# Design notebook: a 71-residue minibinder against an Hsp90-activator-like domain

The target is the Activator of Hsp90 ATPase homologue 1/2-like C-terminal domain-containing protein from Micrococcaceae, possibly one domain of it. Its family is named after a protein that stimulates the ATPase of the chaperone Hsp90.

Target sequence: MPIINKSLDAADRRLTHNWSMAAPPERIWWGLTDSEALPRWLGQLTSGSFLVGNAITIQHAEGYFCSSRIQECEPERILGMTWEFPDEPLSRVRIVLTPAGGPTHLALQHEGLGNQAADYLPGWHTHLLYLEALLLGQPRSMADFWTTYEGLADS

The site combines an aromatic, hydrophobic surface (Y64, W83, F85, Y120, W124, F145, W146, Y149) with charged residues around it: R40 is basic, while E62, D87, E88, D119, D144 and E150 are acidic. Loops contribute further surface at L42, G43, M142 and A143. The binder faces it with an N-terminal loop and two helices.

Starting binder: SFFLSFFLLAYIPDDFTYEELEKVLKAAKKLYEKNKDDPKARERLEIQIRELQKRLEEAEKRGGRGGRRRR

Predicted complex (target, then binder):
Amino acid sequence: MPIINKSLDAADRRLTHNWSMAAPPERIWWGLTDSEALPRWLGQLTSGSFLVGNAITIQHAEGYFCSSRIQECEPERILGMTWEFPDEPLSRVRIVLTPAGGPTHLALQHEGLGNQAADYLPGWHTHLLYLEALLLGQPRSMADFWTTYEGLADS
Amino acid sequence: SFFLSFFLLAYIPDDFTYEELEKVLKAAKKLYEKNKDDPKARERLEIQIRELQKRLEEAEKRGGRGGRRRR
């Protein structure tokens, strides 16, 4: 199974996702950072670049943008950044890639979400399914995103 | 209620077909009805719905239903 686990901490302040992705670290890094890859699983990079100290903006919907400041960027290994949507508290995402003899382990941690962590947990599950499909060369249609999310949130 | 964020709206690529746009529009309208007690969510969904309707009208002018993805 590509997903290994997902969990919330006891105070619902932080979530984690652990995945075994059937791709080498360099292909996963492409998925995480490339302006042609990002819209197939997350959103459109509209400004900035993935360099420590830079800000980036990713459009997730019409008029709806996530602003992030890059805090860690070790290509093919670590991406850490702030995460700020309108009307949400500032939070932080950290992704660590670890080669595992064929597949790559992807560890995602998102903290600072407060009461939103419970909704973000299935949100990340849905987005990471889309990333996995893209990495395998079989991108899912974004038209099915809400149905997929609803199925995961309701379980 | 809580937001047109990360998990309620999906990014809609510029190369969506007419059929994909119709599917997303139907989903957005369902979410609009589900959020009748959340004026902020409804306002943001209205923006998305208007954009989807505009893109459907543009696709219809170019040969409409069953239109092929642009290459």

Structures and outcomes here are all computed: each effect is a score for the interface taken from a structure prediction model, and no experiment has confirmed any of them.

## Trial 1: L4V/F7P/Y11K

Three substitutions went into the binder's N-terminal loop: L4V, F7P and Y11K. Together they were predicted to impair binding severely, so the starting design stayed the best design so far. Before the change, F7 lay against the target's D119, Y120 and Y149. Y11 covered P39, G43, Q44 and Q59 and paired backbone to backbone with H60, while L4 had no lasting contact. The model found no reliable placement for the variant, so its new contacts cannot be read. Losing two aromatic rings probably hurt, but the three shares cannot be separated.

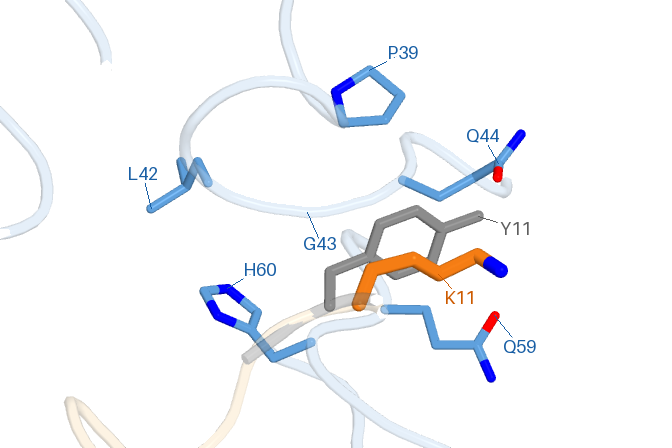
Close-up of Y11K, with the old side chain gray, the new one orange, and target residues P39, L42, G43, Q44, Q59 and H60 blue. These views use one predicted model apiece and draw its polar contacts as dashes; the text goes by what most predictions agree on, which may be fewer bonds.

## Trial 2: L9N/D15A

This trial paired L9N with D15A, both in the loop. Predicted binding was about the same, and the substitutions were not kept. L9 had only grazed the target's H60 and A61; N9 formed a backbone-to-backbone hydrogen bond with H60 and touched M142. A15 gave up the salt bridge that D15 had made with R40. Contacts from F6 to F85 and from P13 to M142 also disappeared. Gains and losses may simply have offset each other.

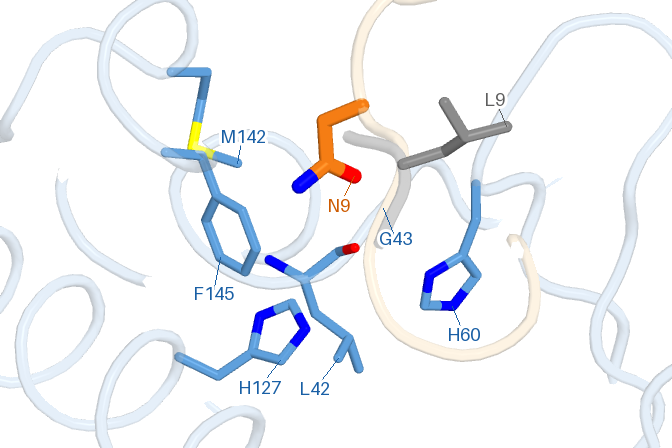
Close-up of L9N, the old binder laid onto the new pose, with target residues L42, G43, H60, H127, M142 and F145.

## Trial 3: F7Y/L9M

F7Y and L9M were tried together. The modelled interface was essentially unchanged, and the best design so far stood. Y7 kept F7's contacts with the target's D119 and Y149, lost the one with Y120, and gained a hydrogen bond from its backbone to W146. M9 settled against A61, and the neighbouring A10 reached W146. Tyrosine keeps the aromatic ring, which may be why so little changed.

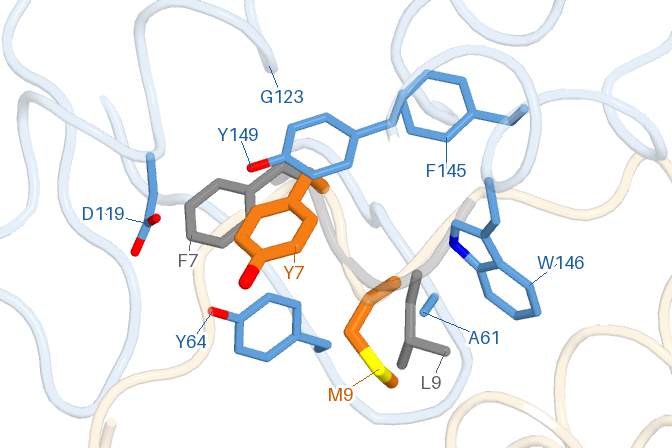
Close-up of F7Y and L9M, with target residues A61, Y64, D119, G123, F145, W146 and Y149.

## Trial 4: F6Y/F16W

F6Y was combined with F16W, at the end of the loop. The variant ranked lower and was set aside. F6 had filled an aromatic pocket on the target, touching H60, W83, F85, Y120, G123, W124 and H127. The binder then moved: Y6 lay against Y64, F85 and P86, its backbone bonded to E88, and F7 reached W83, F85 and W124. W16 kept M142 but lost A143, and E20 lost its hydrogen bond to S141. The weakened contacts around S141 and A143 may have contributed, though the pair cannot be separated.

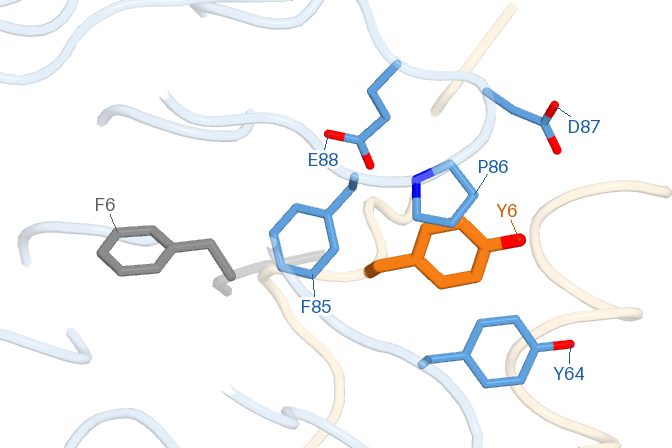
Close-up of F6Y, the old binder laid onto the new pose, with target residues Y64, F85, P86, D87 and E88.

## Trial 5: F6L

A single substitution, F6L, was made. It was predicted to improve binding and became the new best design so far. L6 lay against the target's Y64, F85 and P86, with its backbone hydrogen-bonded to E88. F7 took over the aromatic pocket, touching W83, F85 and W124 among others. Trial 4 had shown much the same rearrangement, so the shift alone does not explain the gain. Leucine's compact, wholly nonpolar side chain probably suits this hydrophobic spot.

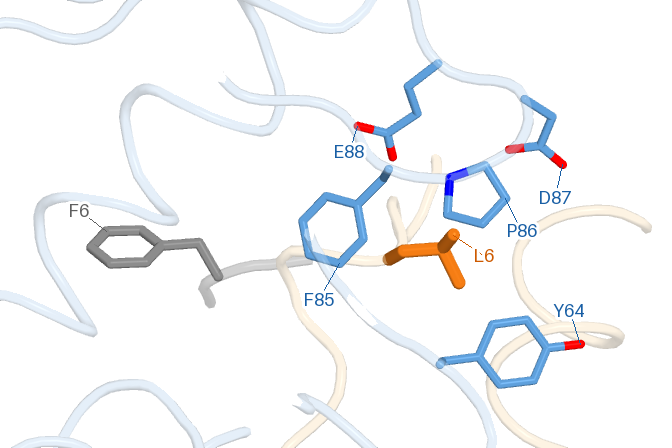
Close-up of F6L, the old binder laid onto the new pose, with target residues Y64, F85, P86, D87 and E88.

## Trial 6: F7H

With L6 in place, F7H was tried alone. Predicted binding was weaker, and F7 was retained. F7 had been touching the target's H60, W83, F85, Y120, G123, W124 and H127, with a backbone hydrogen bond to H127. H7 sat instead by D119 and Y149, its backbone bonded to W146, and L6 lost Y64, F85 and P86. A new salt bridge from K30 to E150 did not make up for this. Histidine is more polar than phenylalanine, which probably makes it a poorer match for the pocket.

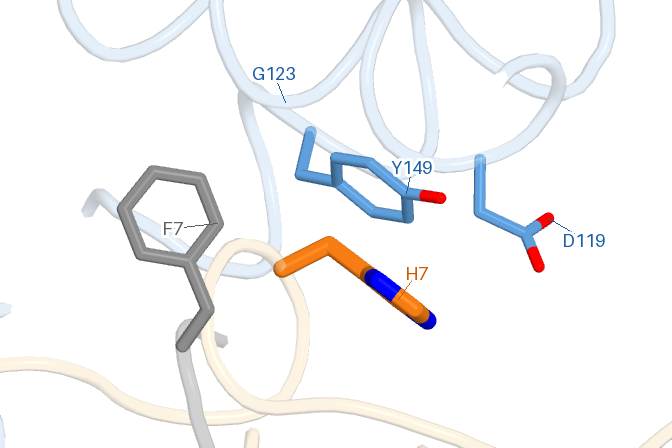
Close-up of F7H, the old binder laid onto the new pose, with target residues D119, G123 and Y149.

## Trial 7: L6E/A10D

Two acidic residues were introduced, L6E and A10D. The modelled interface deteriorated drastically, and neither was carried forward. L6 had rested on the target's Y64, F85 and P86, and A10 on F145 and W146. No dependable placement emerged for the variant, so nothing can be said about its contacts. Negative charges are likely to be a poor match for these hydrophobic surfaces, though the two effects were not isolated.

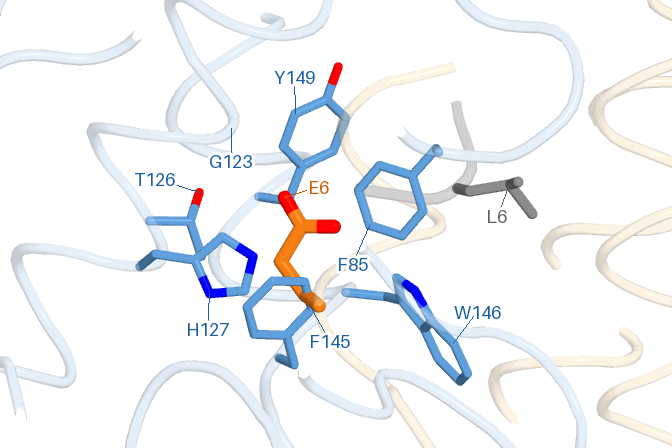
Close-up of L6E, the variant laid onto the earlier design's pose, with target residues F85, G123, T126, H127, F145, W146 and Y149.

## Trial 8: F2L/L6F/Y11R

F2L, L6F and Y11R were made together. The trio was expected to reduce affinity, and the best design so far was unchanged. The loop rearranged: L2 moved into the target's aromatic pocket, touching W83, Y120, G123, W124 and H127, while F7 left W83, F85 and Y120 for M142. F6 touched W146 and paired with H60 through its backbone. S5 gained hydrogen bonds to H60 and H127, but R11 lost every lasting contact that Y11 had made. A leucine in place of a phenylalanine probably fills an aromatic pocket less well.

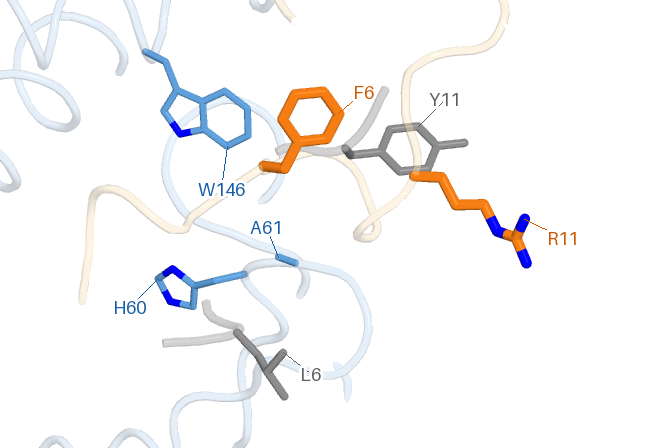
Close-up of L6F and Y11R, the old binder laid onto the new pose, with target residues H60, A61 and W146.

## Trial 9: L4M/F7Y

F7Y returned, this time with L4M. Predicted binding was far weaker, and both were dropped. Y7 hydrogen-bonded to the backbone of the target's G123 and touched F145 and Y149, but gave up H60, W83, F85, Y120, W124 and H127. L6 lost F85, P86 and its backbone bond to E88. M4 made no lasting contact, where L4 had only brushed D119. In trial 3, F6 had occupied the pocket; here residue 7 had that job, and tyrosine's polar hydroxyl may have suited it badly.

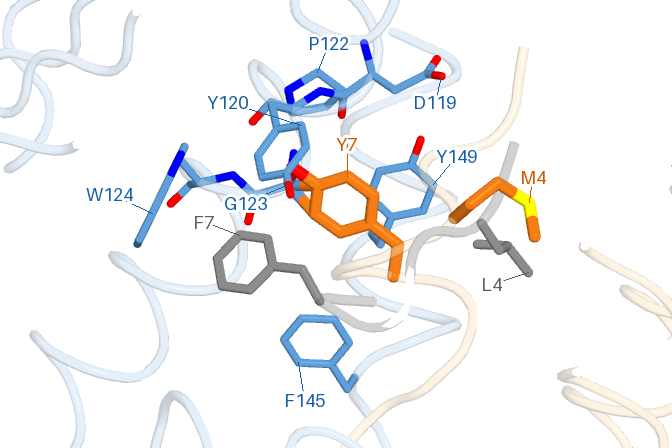
Close-up of F7Y and L4M, the old binder laid onto the new pose, with target residues D119, Y120, P122, G123, W124, F145 and Y149.

## Trial 10: F2Y/L6R

F2Y was joined with L6R. The pair ranked lower than the best design so far, which remained in use. R6 kept contact with the target's Y64 and F85 and the backbone bond to E88, and it added a salt bridge with D87, but P86 was lost. Y2, like F2 before it, made only marginal contact. The contacts do not fully explain the decline; placing a charge on a hydrophobic patch may have cost more than the salt bridge returned.

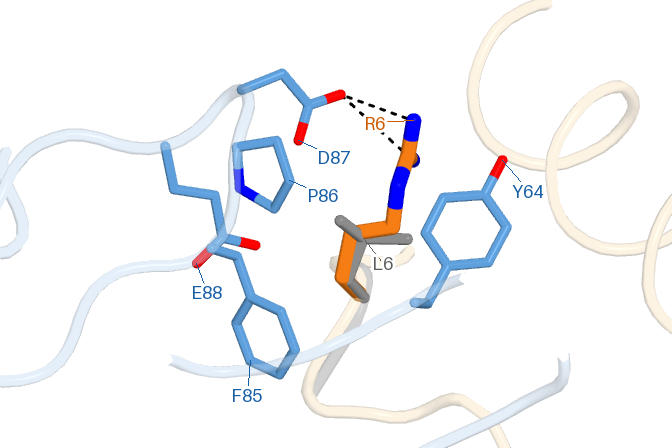
Close-up of L6R, with target residues Y64, F85, P86, D87 and E88.

## Trial 11: A10M

A10M was tested alone. It left predicted binding about level, and A10 was kept. M10 held the target's F145 and W146 and added M142. Elsewhere, D15 formed a salt bridge with R40 and E51 hydrogen-bonded to the backbone of E62, while R44 lost its salt bridge with D87. The larger nonpolar side chain evidently fits, but its extra contact brought no clear benefit.

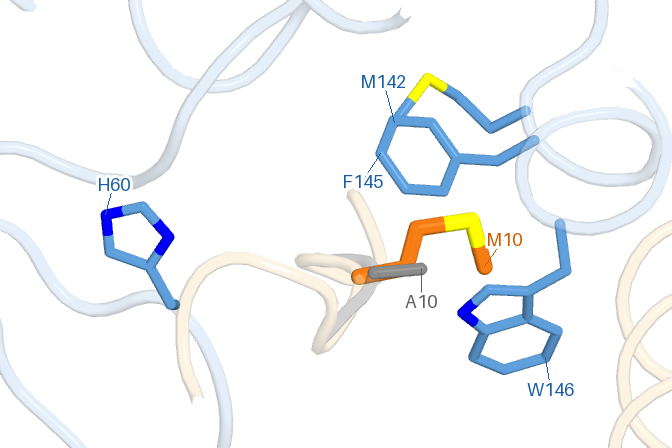
Close-up of A10M, with target residues H60, M142, F145 and W146.

## Trial 12: A10E/E51K

A10E in the loop was combined with E51K in the second helix. The variant was predicted to bind far more weakly and was rejected. K51 replaced a like-charge clash with a salt bridge to the target's E62. E10, however, left F145 and W146 for A61 and E62, hydrogen-bonding to E62's backbone, and L6 lost F85, P86 and its bond to E88. Glutamate's charge probably suits the F145/W146 surface poorly, although E51K was not tested separately.

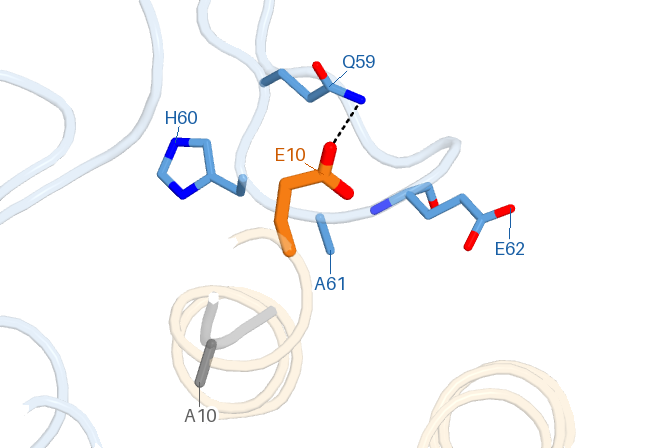
Close-up of A10E, the old binder laid onto the new pose, with target residues Q59, H60, A61 and E62.

## Trial 13: L4A/E51I/R70E

L4A, E51I and R70E were tried together. The modelled interface neither improved nor worsened appreciably, and none was adopted. I51 kept contact with the target's E62 while removing the like charge. A4 still made only glancing contact, and residue 70 had no lasting contact before or after. F3 gained W146, but R44 lost its salt bridge with D87 and I47 lost Y64. These small changes may have cancelled out.

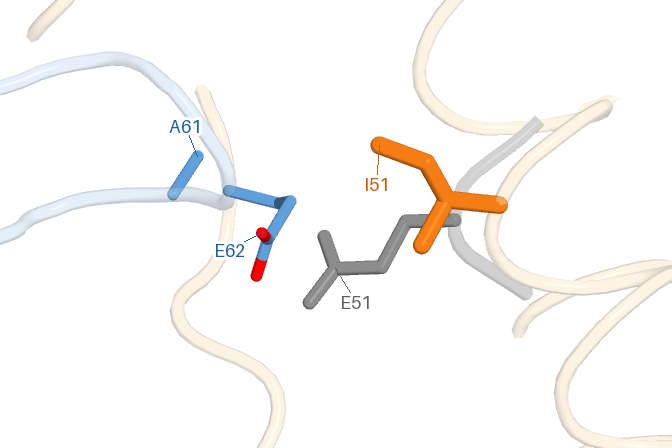
Close-up of E51I, with target residues A61 and E62.

## Trial 14: S5N/K23R

S5N in the loop was paired with K23R in the first helix. Predicted binding was stronger, and both substitutions were carried forward. S5 had only skimmed the target; N5 made a hydrogen bond to Q116. R23 kept K23's salt bridge with D144 and its contact with A143, and added a hydrogen bond to S141. F3 also met D119, and D15 bridged to R40, while L6 lost its backbone bond to E88. The added polar contacts plausibly helped, but the credit is shared.

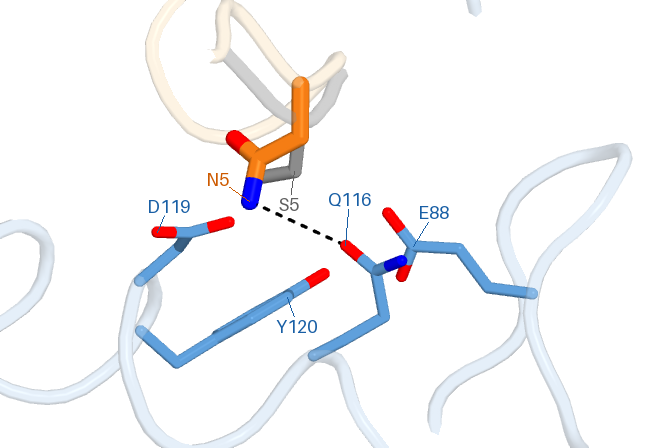
Close-up of S5N, with target residues E88, Q116, D119 and Y120.

## Trial 15: F7K/R44L

F7K was combined with R44L in the second helix. The pair was predicted to impair binding greatly, and the best design so far stayed in place. K7 gained a salt bridge with the target's E88 and a hydrogen bond to Y120, but lost W83, G123, W124 and H127. L44 lost R44's contact with Y64, and N5 lost Q116. A charged chain without a ring probably cannot replace phenylalanine in this pocket, even with new polar bonds.

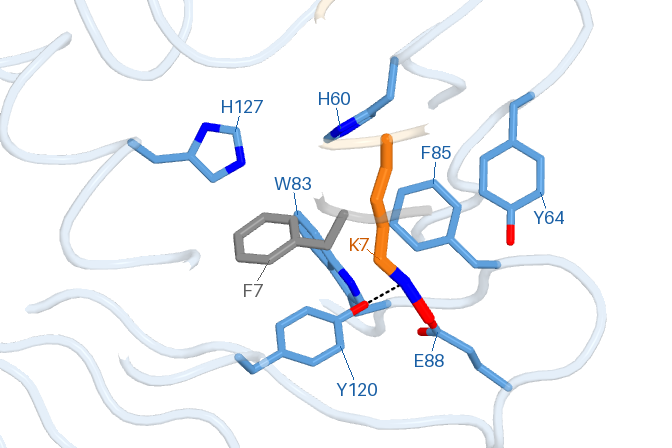
Close-up of F7K, with target residues H60, Y64, W83, F85, E88, Y120 and H127.

## Trial 16: L8P/R44L

R44L appeared again, now with L8P. The variant ranked lower and was not adopted. L8 had rested on the target's Y149 and bonded through its backbone to W146; P8 lost both and touched H60 and M142. This time L44 kept Y64. F3 lost D119, N5 lost Q116 and L6 lost F85, while L9 gained W146. The missing backbone bond at residue 8 may be part of the cause.

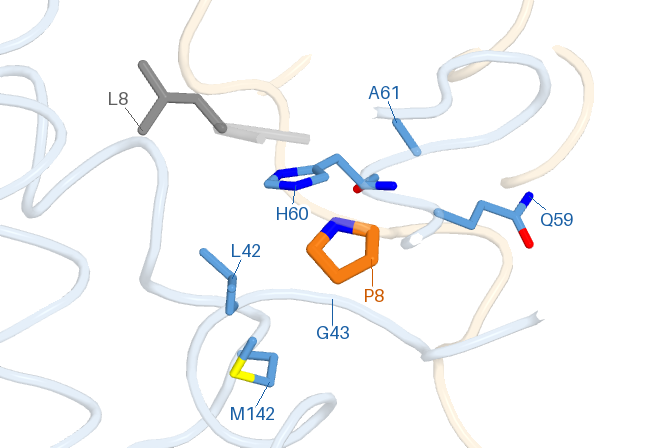
Close-up of L8P, the old binder laid onto the new pose, with target residues L42, G43, Q59, H60, A61 and M142.

## Trial 17: F3H/A10P/F16M

Three loop substitutions, F3H, A10P and F16M, were made together. They were predicted to improve binding and were all carried forward. H3 kept contact with the target's D119 and added a hydrogen bond to it. P10 still covered F145 and W146, and M16 still covered M142 and A143. In the second helix, L45 gained W146. The new bond at D119 is the clearest local gain, but no variant isolated it.

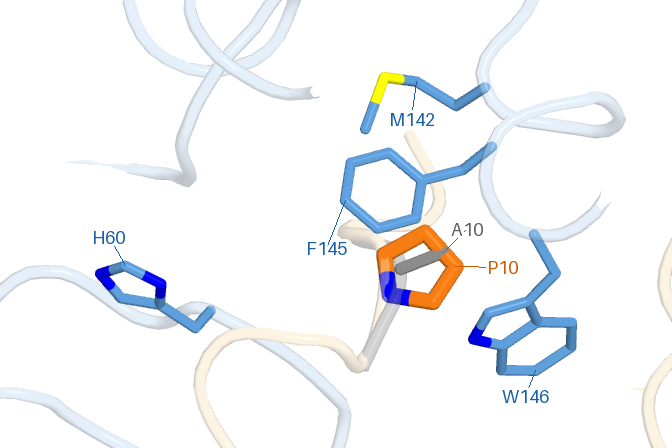
Close-up of A10P, with target residues H60, M142, F145 and W146.

## The overall best design

The design from trial 17 was the overall best, ranking far above the start in predicted binding. It carries F3H, S5N, F6L, A10P, F16M and K23R.

Final binder: SFHLNLFLLPYIPDDMTYEELERVLKAAKKLYEKNKDDPKARERLEIQIRELQKRLEEAEKRGGRGGRRRR

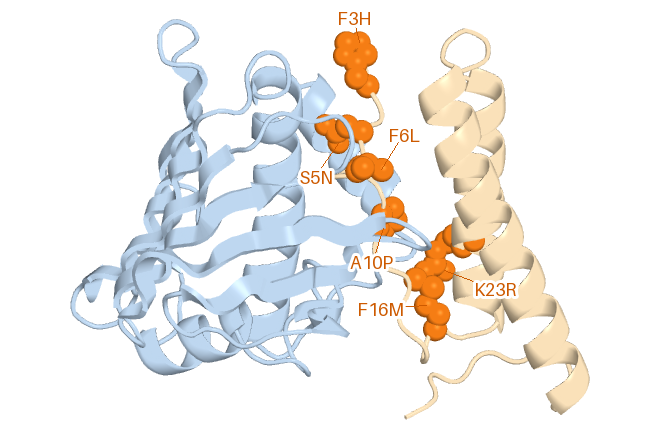
The whole final complex, target pale blue and binder pale orange, with side chains that differ from the start as orange spheres.

## What this target wants from a binder

The predictions favor an aromatic anchor in the pocket formed by the target's H60, W83, F85, Y120, G123, W124 and H127. Phenylalanine at binder position 7 fills it in the final design. Once residue 7 held the pocket, histidine alone weakened the prediction, and tyrosine and lysine did so in combinations.

Beside it, position 6 favors leucine against Y64, F85 and P86. The gain from F6L stands on its own; the evidence against tyrosine, glutamate, arginine and a return to phenylalanine comes from combined trials. Position 10 favors an uncharged side chain near F145 and W146: alanine and methionine scored alike, proline came with a gain, and both acidic residues came with large losses.

Y11 is best kept for its broad contact and backbone pairing with H60, since lysine and arginine there appeared only in weakened variants. L8 also looks worth keeping. Both cautions rest on combined substitutions.

Around this core, polar groups seem to help where they meet a partner: H3 with D119, and R23 with S141 and D144. N5 is less certain, because its bond to Q116 is absent from the final interface. Positions 4, 9, 15 and 51 tolerated some changes with little predicted effect.

Above all, the predictions advise against placing charge on the hydrophobic surface in exchange for a salt bridge: R6 and K7 each gained one, yet their variants ranked lower.